This site on the target, a universal stress protein from Pseudomonadaceae, poses a mixed chemical problem. An exposed strand edge offers nonpolar side chains and open backbone groups, while the helices beside it carry charged and polar ones. A binder must cover the first without leaving the second unanswered. The binder here is a 63-residue miniprotein that lays its own strand along that edge and a helix across the neighbouring surface. All structures here are computed, and every gain, loss or neutral result is likewise a computational estimate, not a measurement.

Target sequence: MYQRILLAIDGAAQSPRIIATAGELARCNGAQVHVVCAVDRAFAMPRQDVLEYPPAEQEQNEAQALVDEAVAQLQPCSASGAVVAGDPARAILREAERLGCDLIVIGHRHLGRIERLLDPSVGQRVIERAPCPVLVEVRE

Starting binder sequence: MSYEEDLAEARRTARQAARANPGERFPVLRPAEDDPDLLIVALASSDDPDDPGLVVYFPRRRR

A model of the two together, with the target as the first chain:
């Protein structure tokens, strides 16, 4: 059914449940998983002195470590990962479109309580514009 | 796509996701009451009625 799953993680500690969920879906469907973590401070284009800001470099390195760990936990599923810069919702949507993903998996930290979908959150913005279905892992 | 097709896909996807958490029941589908074009599938994974379970499935928005 699914061929390419986008797993979006944030820069905070990730529940092993969302990674396990994406992995089981990949196993059941023979799908590939692409892990994306957006650094929502826009450091995408370094100015001459941007690399001298340790918090930006540390944030990128921490995000990359989370992505690498998730990719490793997804073995033996076919998985890849990237850290992307910019607004998380736009980054998730761009990656899903670029790779032709047919499912997006996100955590509930990207979406508030389901019964109250009134605020524009990262998850709600993704759901409204996704080129494919969105699965939300709601358990912490 | 019809509501019934979206529901069937949501149930399949939720059952597959539940295998990552063995011992949990398969989901009971609970559609969003304020948007009939959104499909929310929730698993009851605890005794807390405010924790709606493992996963929620949102079908592709119509364009």
């Amino acid at each position: 059914m699914y061929q390419r799953i986008l797993l979006a993680i944030d820069g905070a500690a990730q529940s092993p449940r969302i990674i396990a969920t994406a992995g089981e879906l990949a196993r059941c469907n023979g799908a590939q998983v692409h892990v994306v973590c957006a650094v929502d401070r826009a450091f995408a284009m370094p100015r001459q002195d941007v690399l001298e800001y340790p918090p930006a470099e540390q944030e990128q390195n921490e995000a990359q470590a989370l992505v690498d760990e998730a990719v490793a936990q997804l073995q033996p599923c076919s998985a890849s990962g990237a850290v992307v810069a910019g607004d998380p919702a736009r980054a998730i949507l761009r990656e899903a479109e670029r790779l032709g993903c047919d499912l997006i998996v996100i955590g509930h930290r990207h979406l508030g309580r389901i019964e109250r979908l009134l605020d524009p959150s990262v998850g709600q913005r993704v759901i409204e514009r996704a080129p494919c279905p969105v699965l939300v892992e709601v358990r912490e | 796509m019809s509501y019934e097709e979206d529901l069937a896909e949501a149930r399949r996807t939720a059952r597959q996701a539940a295998r990552a958490n063995p011992g949990e029941r398969f989901p009971v589908l609970r559609p969003a009451e304020d948007d009939p074009d959104l499909l929310i599938v929730a698993l009851a994974s605890s005794d807390d009625p405010d924790d709606p379970g493992l996963v929620v499935y949102f079908p592709r928005r119509r364009r």

Each design below changes the running best, which at first is the starting binder.

Design 1: positions 16, 21, 55 and 60

Problem: The mutations are Q to L at position 16, N to S at 21, V to A at 55 and R to M at 60. Q16 packs against the target's C28 and hydrogen-bonds to N29; N21 hydrogen-bonds to R17; V55 covers L135; R60 hydrogen-bonds to the backbone of P131 and rests on C132. Can the interface spare these?

Solution: The design is far inferior by the score, and the running best stands. No reliable binding arrangement is predicted. Leucine and methionine side chains cannot hydrogen-bond as Q16 and R60 do, which may contribute, but the four mutations cannot be separated.

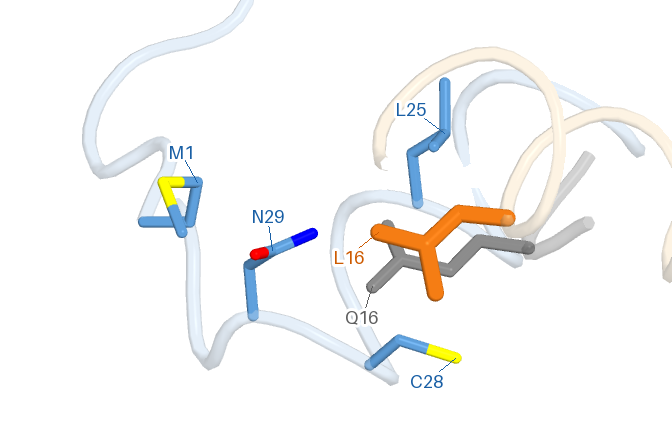
Q to L at position 16, with the old side chain gray, the new one orange and target residues M1, L25, C28 and N29 blue. Each close-up shows one of several predicted models, with close polar atoms joined by dashes; the text goes by what most predictions agree on, which may be fewer bonds.

Design 2: positions 14, 33, 55 and 56

Problem: Now A becomes M at position 14, E becomes T at 33, V becomes I at 55 and V becomes L at 56. A14 and E33 have no steady target contact. V55 packs on L135; V56 packs on V138 and pairs with V136 through its backbone. What does larger nonpolar bulk do here?

Solution: Predicted affinity increases greatly, and all four mutations carry forward. The binder shifts: M14 and L56 both cover the target's L135, while I55 packs on I114 and V138 and takes over the backbone pairing with V136. P59 gains P133, E9 loses its hydrogen bond to Y2, and T33 still touches nothing. Added nonpolar surface probably helps, though the credit is shared.

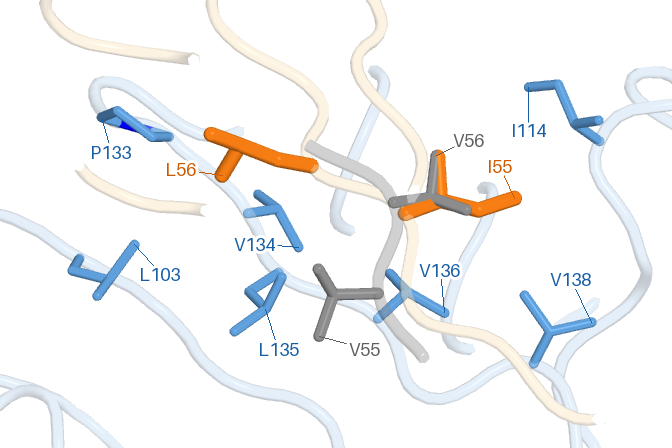
V to I at position 55 and V to L at 56, near target residues L103, I114, P133, V134, L135, V136 and V138.

Design 3: positions 20, 21, 50 and 59

Problem: Consider A to R at position 20, N to W at 21, D to W at 50 and P to M at 59. In the running best, the binder's A20 packs on the target's A20 and E24, N21 hydrogen-bonds to T21, D50 forms a salt bridge with R113, and P59 packs on C132 and P133. Is there room for larger side chains?

Solution: This one underperforms in silico by a wide margin, so the running best is kept. The predicted complex is no longer dependable. Tryptophan at 50 cannot replace aspartate's negative charge opposite R113, one possible cause among four mutations.

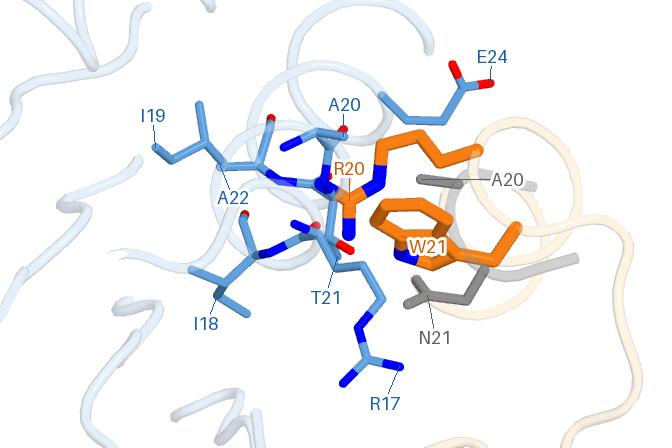
A to R at position 20 and N to W at 21, laid onto the earlier design's pose, near target residues R17, I18, I19, A20, T21, A22 and E24.

Design 4: position 58

Problem: A single mutation, F to L at position 58, swaps an aromatic ring for a smaller nonpolar side chain. F58 packs on the target's P133. Will leucine do as well?

Solution: Predicted affinity decreases, and F58 stays. L58 still packs on P133, and D51 even gains a backbone hydrogen bond to R139, so the contacts do not explain the drop. Losing the flat aromatic ring may matter.

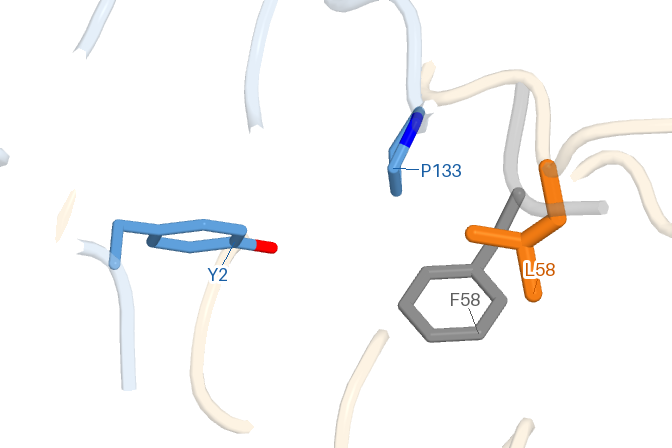
F to L at position 58, near target residues Y2 and P133.

Design 5: positions 9, 14, 24 and 52

Problem: The mutations are E to P at position 9, M to R at 14, E to K at 24 and P to A at 52. M14 packs on the target's L135. The others make only light contact: E9 with M1 and Y2, E24 with R17, P52 with R139. How does the site receive new positive charge?

Solution: The design is far inferior by the score and is dropped, with no trustworthy pose. R14 would bring charge to nonpolar L135, and K24 would face R17 with like charge. Either could hurt, but neither is tested alone.

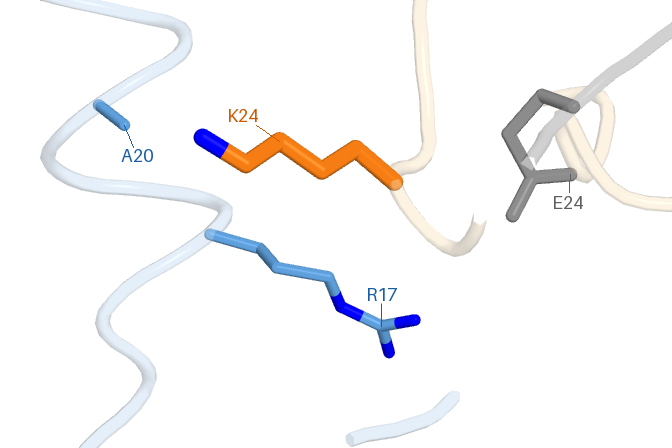
E to K at position 24, laid onto the earlier design's pose, near target residues R17 and A20.

Design 6: position 40

Problem: I becomes M at position 40, on a binder strand with no steady target contact. Does a mutation away from the interface matter?

Solution: It does: the design underperforms in silico, and I40 is retained. M40 makes no steady target contact either, so the interface offers no explanation. An effect on the binder's own packing is possible.

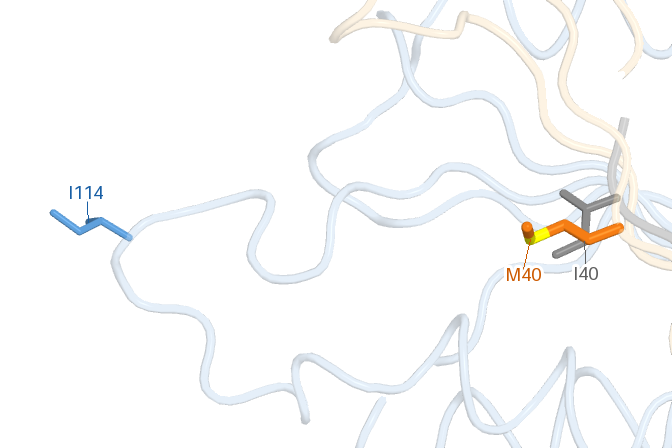
I to M at position 40, with target residue I114.

Design 7: position 56

Problem: L to A at position 56 trims the side chain that packs on the target's L135. How much does that bulk count?

Solution: Predicted affinity decreases, so L56 remains. A56 only grazes V134 and L135, and N21's new packing on R17 does not make up for it. Alanine probably offers too little nonpolar surface.

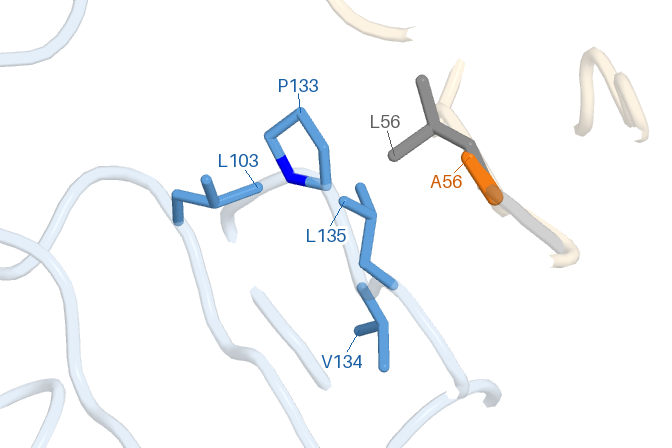
L to A at position 56, near target residues L103, P133, V134 and L135.

Design 8: positions 17, 24, 52 and 54

Problem: Here A becomes S at position 17, E becomes L at 24, P becomes D at 52 and L becomes S at 54. L54 packs on the target's L135 and E137. A17 lightly meets T21, L25 and L135, E24 brushes R17, and P52 brushes R139. What follows when polar and nonpolar trade places?

Solution: By the score this is much inferior, and nothing carries forward. The model finds no convincing pose. Small, polar S54 is a poor match for L135, a likely but unisolated contributor.

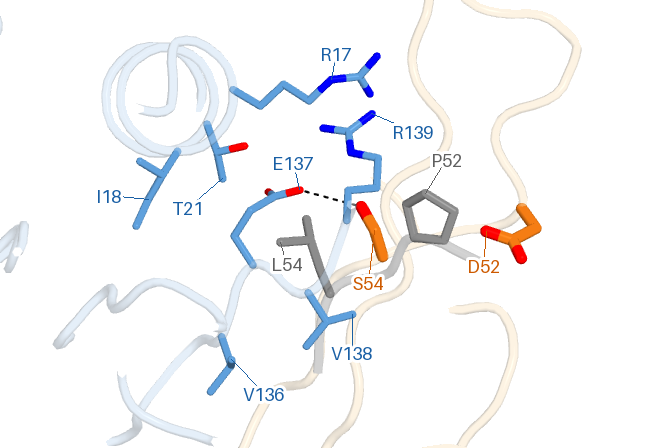
L to S at position 54 and P to D at 52, near target residues R17, I18, T21, V136, E137, V138 and R139.

Design 9: positions 19, 54, 55 and 57

Problem: These mutations are conservative: R to K at position 19, L to V at 54, I to V at 55 and Y to W at 57. R19 packs on and salt-bridges the target's E24, close to like-charged R27. L54 packs on L135 and E137. I55 packs on I114 and V138, and Y57 on I127 and V136; their backbones pair with V136 and V134. Is similar chemistry enough?

Solution: No; predicted affinity decreases sharply, and the running best holds. Both backbone pairings survive, but K19 loses the salt bridge, V54 loses E137, V55 loses its side-chain packing and W57 loses V136. M14 also leaves L135, although S45 gains a hydrogen bond to R139. The smaller valines probably cover less nonpolar surface.

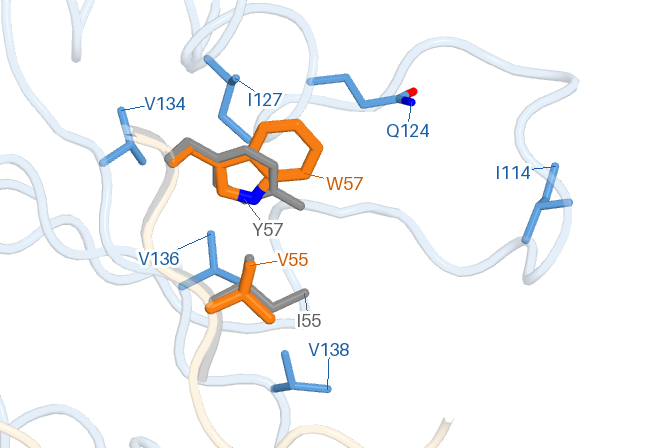
Y to W at position 57 and I to V at 55, near target residues I114, Q124, I127, V134, V136 and V138.

Design 10: position 17

Problem: A to I at position 17 enlarges a helix residue that only lightly meets the target's T21, L25 and L135. Would a bigger nonpolar side chain fill this spot better?

Solution: The design strongly underperforms in silico, and A17 stays. I17 does pack on all three residues, and R12 and Q16 gain M1 and L25. Yet M14 loses L135, and the binder's A20 loses the target's A20. The extra bulk probably pushes neighbours out of place.

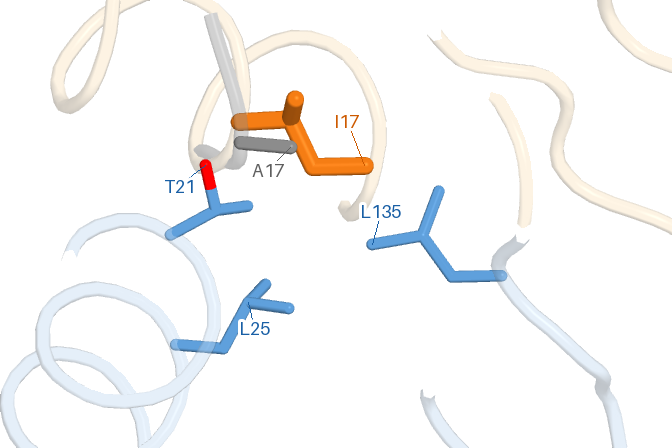
A to I at position 17, near target residues T21, L25 and L135.

Design 11: positions 27, 31, 39 and 53

Problem: P becomes A at position 27, P becomes L at 31, L becomes I at 39 and G becomes A at 53. The first three sites have no steady target contact; G53 pairs with V138 through its backbone. Can such small changes matter?

Solution: The design is far superior by the score and becomes the running best, with all four mutations kept. A53 holds V138, adds a backbone hydrogen bond to R139 and packs on that residue. R19 reaches C28, while N21 loses T21. Alanine's extra methyl may help, but the three mutations away from the interface could matter as much.

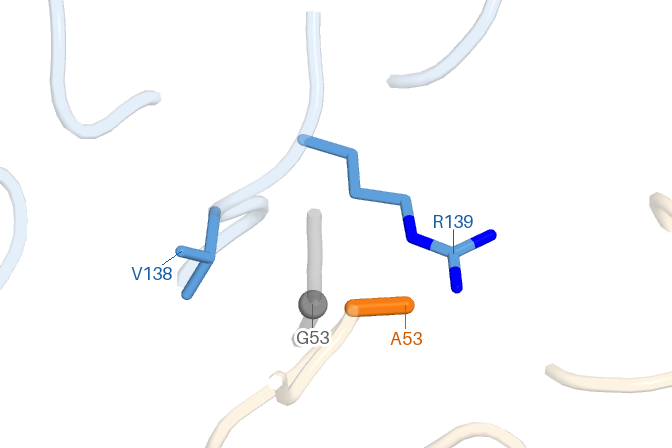
G to A at position 53, near target residues V138 and R139.

Design 12: positions 55, 56, 57 and 59

Problem: Four strand mutations come together: I to F at position 55, L to P at 56, Y to L at 57 and P to R at 59. I55 packs on the target's V138 and L56 on L135; Y57 packs on I127 and V136, and P59 on C132 and P133. The backbones of 55 and 57 pair with V136 and V134. Can the strand absorb this?

Solution: Predicted affinity drops heavily, and the design is set aside without a credible pose. Proline lacks the backbone N-H that strands commonly use, so P56 may disturb the strand, but the group hides each mutation's share.

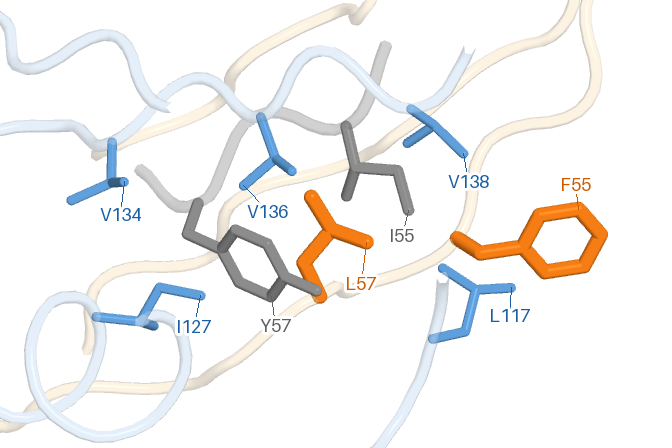
I to F at position 55 and Y to L at 57, laid onto the earlier design's pose, near target residues L117, I127, V134, V136 and V138.

Design 13: positions 20, 21, 24 and 53

Problem: The mutations are A to L at position 20, N to E at 21, E to N at 24 and A to T at 53. The binder's A20 packs on the target's A20; N21 hydrogen-bonds to R17, and E24 salt-bridges it. A53 pairs with V138 and R139 and packs on R139. Can the negative charge move along the loop?

Solution: The score is essentially unchanged, so the running best stays. E21 now salt-bridges R17 while N24 touches nothing, and L20 adds T21 and E24. T53 keeps V138 but loses R139; A17 loses L25, and R19 loses C28. Moving the charge may roughly balance out.

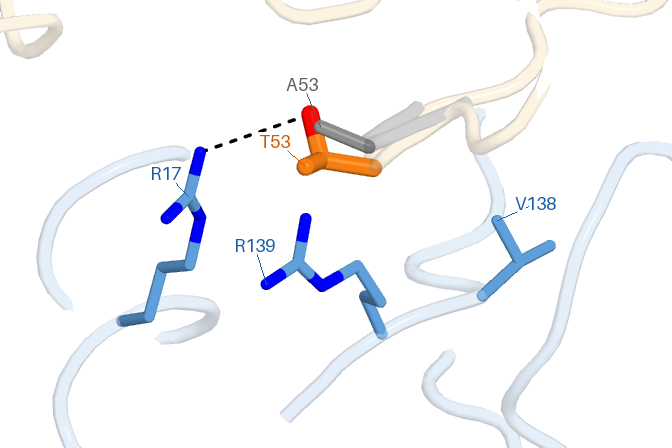
A to T at position 53, near target residues R17, V138 and R139.

Design 14: positions 24, 52, 53 and 57

Problem: E becomes A at position 24, P becomes I at 52, A becomes E at 53 and Y becomes V at 57. E24 salt-bridges the target's R17, P52 lightly meets V138 and R139, A53 engages both of those, and Y57 packs on I127 and V136 while its backbone pairs with V134. Does the new glutamate compensate for the old?

Solution: Not fully: the design is inferior by the score and is not adopted. E53 does salt-bridge R17 and keeps V138, but loses R139. A24 touches nothing, I52 grazes only V138, and V57 keeps I127 and V134 but not V136. A20 and N21 gain contacts with T21, N21 also packs on R17, and R19 loses C28. Valine's smaller, non-aromatic side chain may be part of the cost.

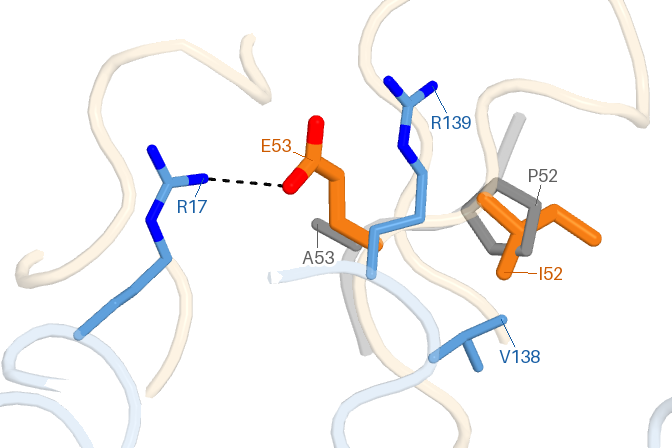
A to E at position 53 and P to I at 52, near target residues R17, V138 and R139.

Design 15: positions 12, 24, 53 and 56

Problem: Next come R to M at position 12, E to M at 24, A to G at 53 and L to R at 56. R12 lightly meets the target's M1, E24 salt-bridges R17, A53 pairs with V138 and R139 and packs on R139, and L56 packs on L135. What if charge and grease swap places?

Solution: The design underperforms in silico by a large margin, and the running best is unchanged. No pose can be relied on. Charged R56 suits nonpolar L135 poorly, a plausible cause within the group.

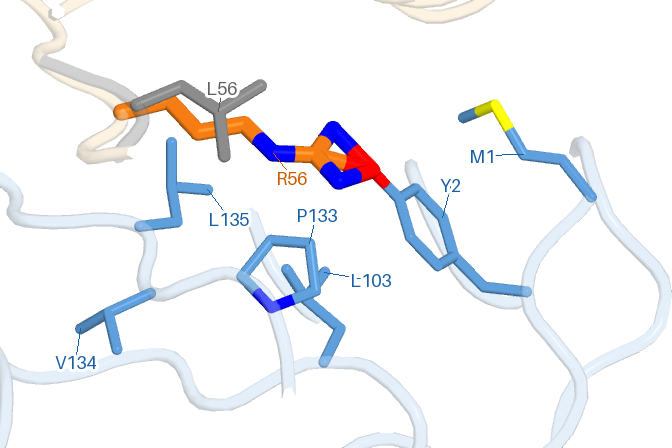
L to R at position 56, near target residues M1, Y2, L103, P133, V134 and L135.

Design 16: position 52

Problem: P to I at position 52 now stands alone. P52 makes light contact with the target's V138 and R139. Does isoleucine improve on it?

Solution: Predicted affinity increases, and I52 joins the running best. It makes the same light contacts, while N21 loses its hydrogen bond to R17 and A53 its backbone bond to R139. The contacts therefore do not account for the gain.

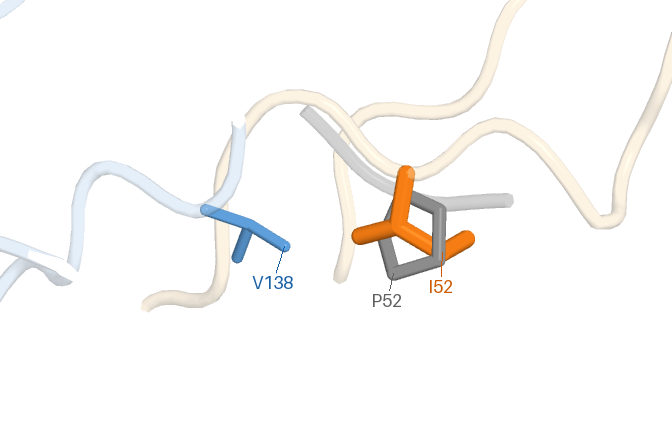
P to I at position 52, near target residue V138.

Design 17: positions 51, 52, 53 and 55

Problem: The mutations are D to S at position 51, I to L at 52, A to G at 53 and I to E at 55. D51 salt-bridges the target's R139, and I52 touches V138 and R139 lightly. A53 pairs with V138 and packs on R139; I55 pairs with V136 and packs on V138. Will the strand stay docked?

Solution: The design is far inferior by the score, and the running best remains. The binder sits in a different pose, with none of the four positions in steady contact with the target. Placing E55's charge against nonpolar V138 may contribute, as may losing D51's charge.

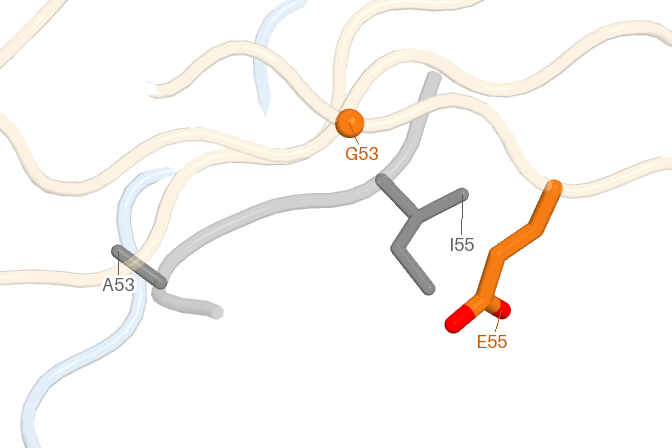
I to E at position 55 and A to G at 53, with the old binder laid onto the new pose and no target residue close enough to be drawn.

What this target wants from a binder

The overall best is design 16, which the predictions place far above the starting binder.

Best binder sequence: MSYEEDLAEARRTMRQAARANPGERFAVLRLATDDPDLIIVALASSDDPDDIALILYFPRRRR

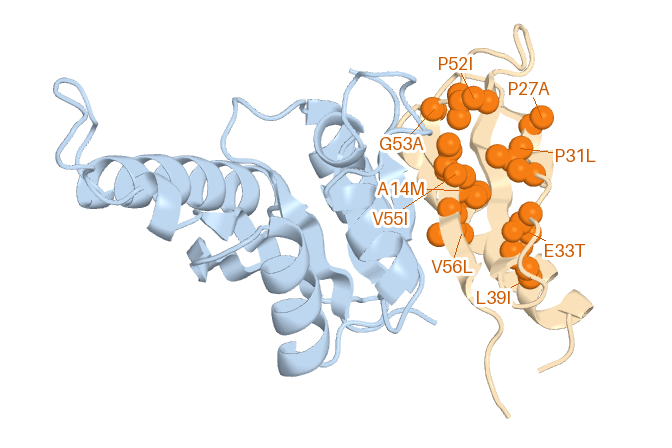
The whole complex, target pale blue and binder pale orange, with side chains that differ from the start as orange spheres.

The predictions favor a binder strand, positions 53 to 59, that pairs with the target's edge and presents nonpolar side chains. Position 56 wants leucine for L135; alanine alone lowers the prediction. Position 58 wants phenylalanine, since leucine alone does worse. Isoleucine at 55, leucine at 54 and tyrosine at 57 look best, but their replacements were tried only in groups. Alanine suits 53, and threonine there appears in a neutral group.

On the helix, M14 covers L135, while position 17 should stay small: isoleucine alone is costly. Q16 and R19 answer N29 and E24 with polar and charged groups. Negative charge near R17 and R139 looks useful, from E24 and D51, and the neutral group suggests position 21 might share that role.

What to avoid is charge against the nonpolar strand edge, shrunken side chains there, and bulk at position 17. Two single mutations also urge caution: I40 matters without touching the target, and I52 helps for reasons the contacts do not show.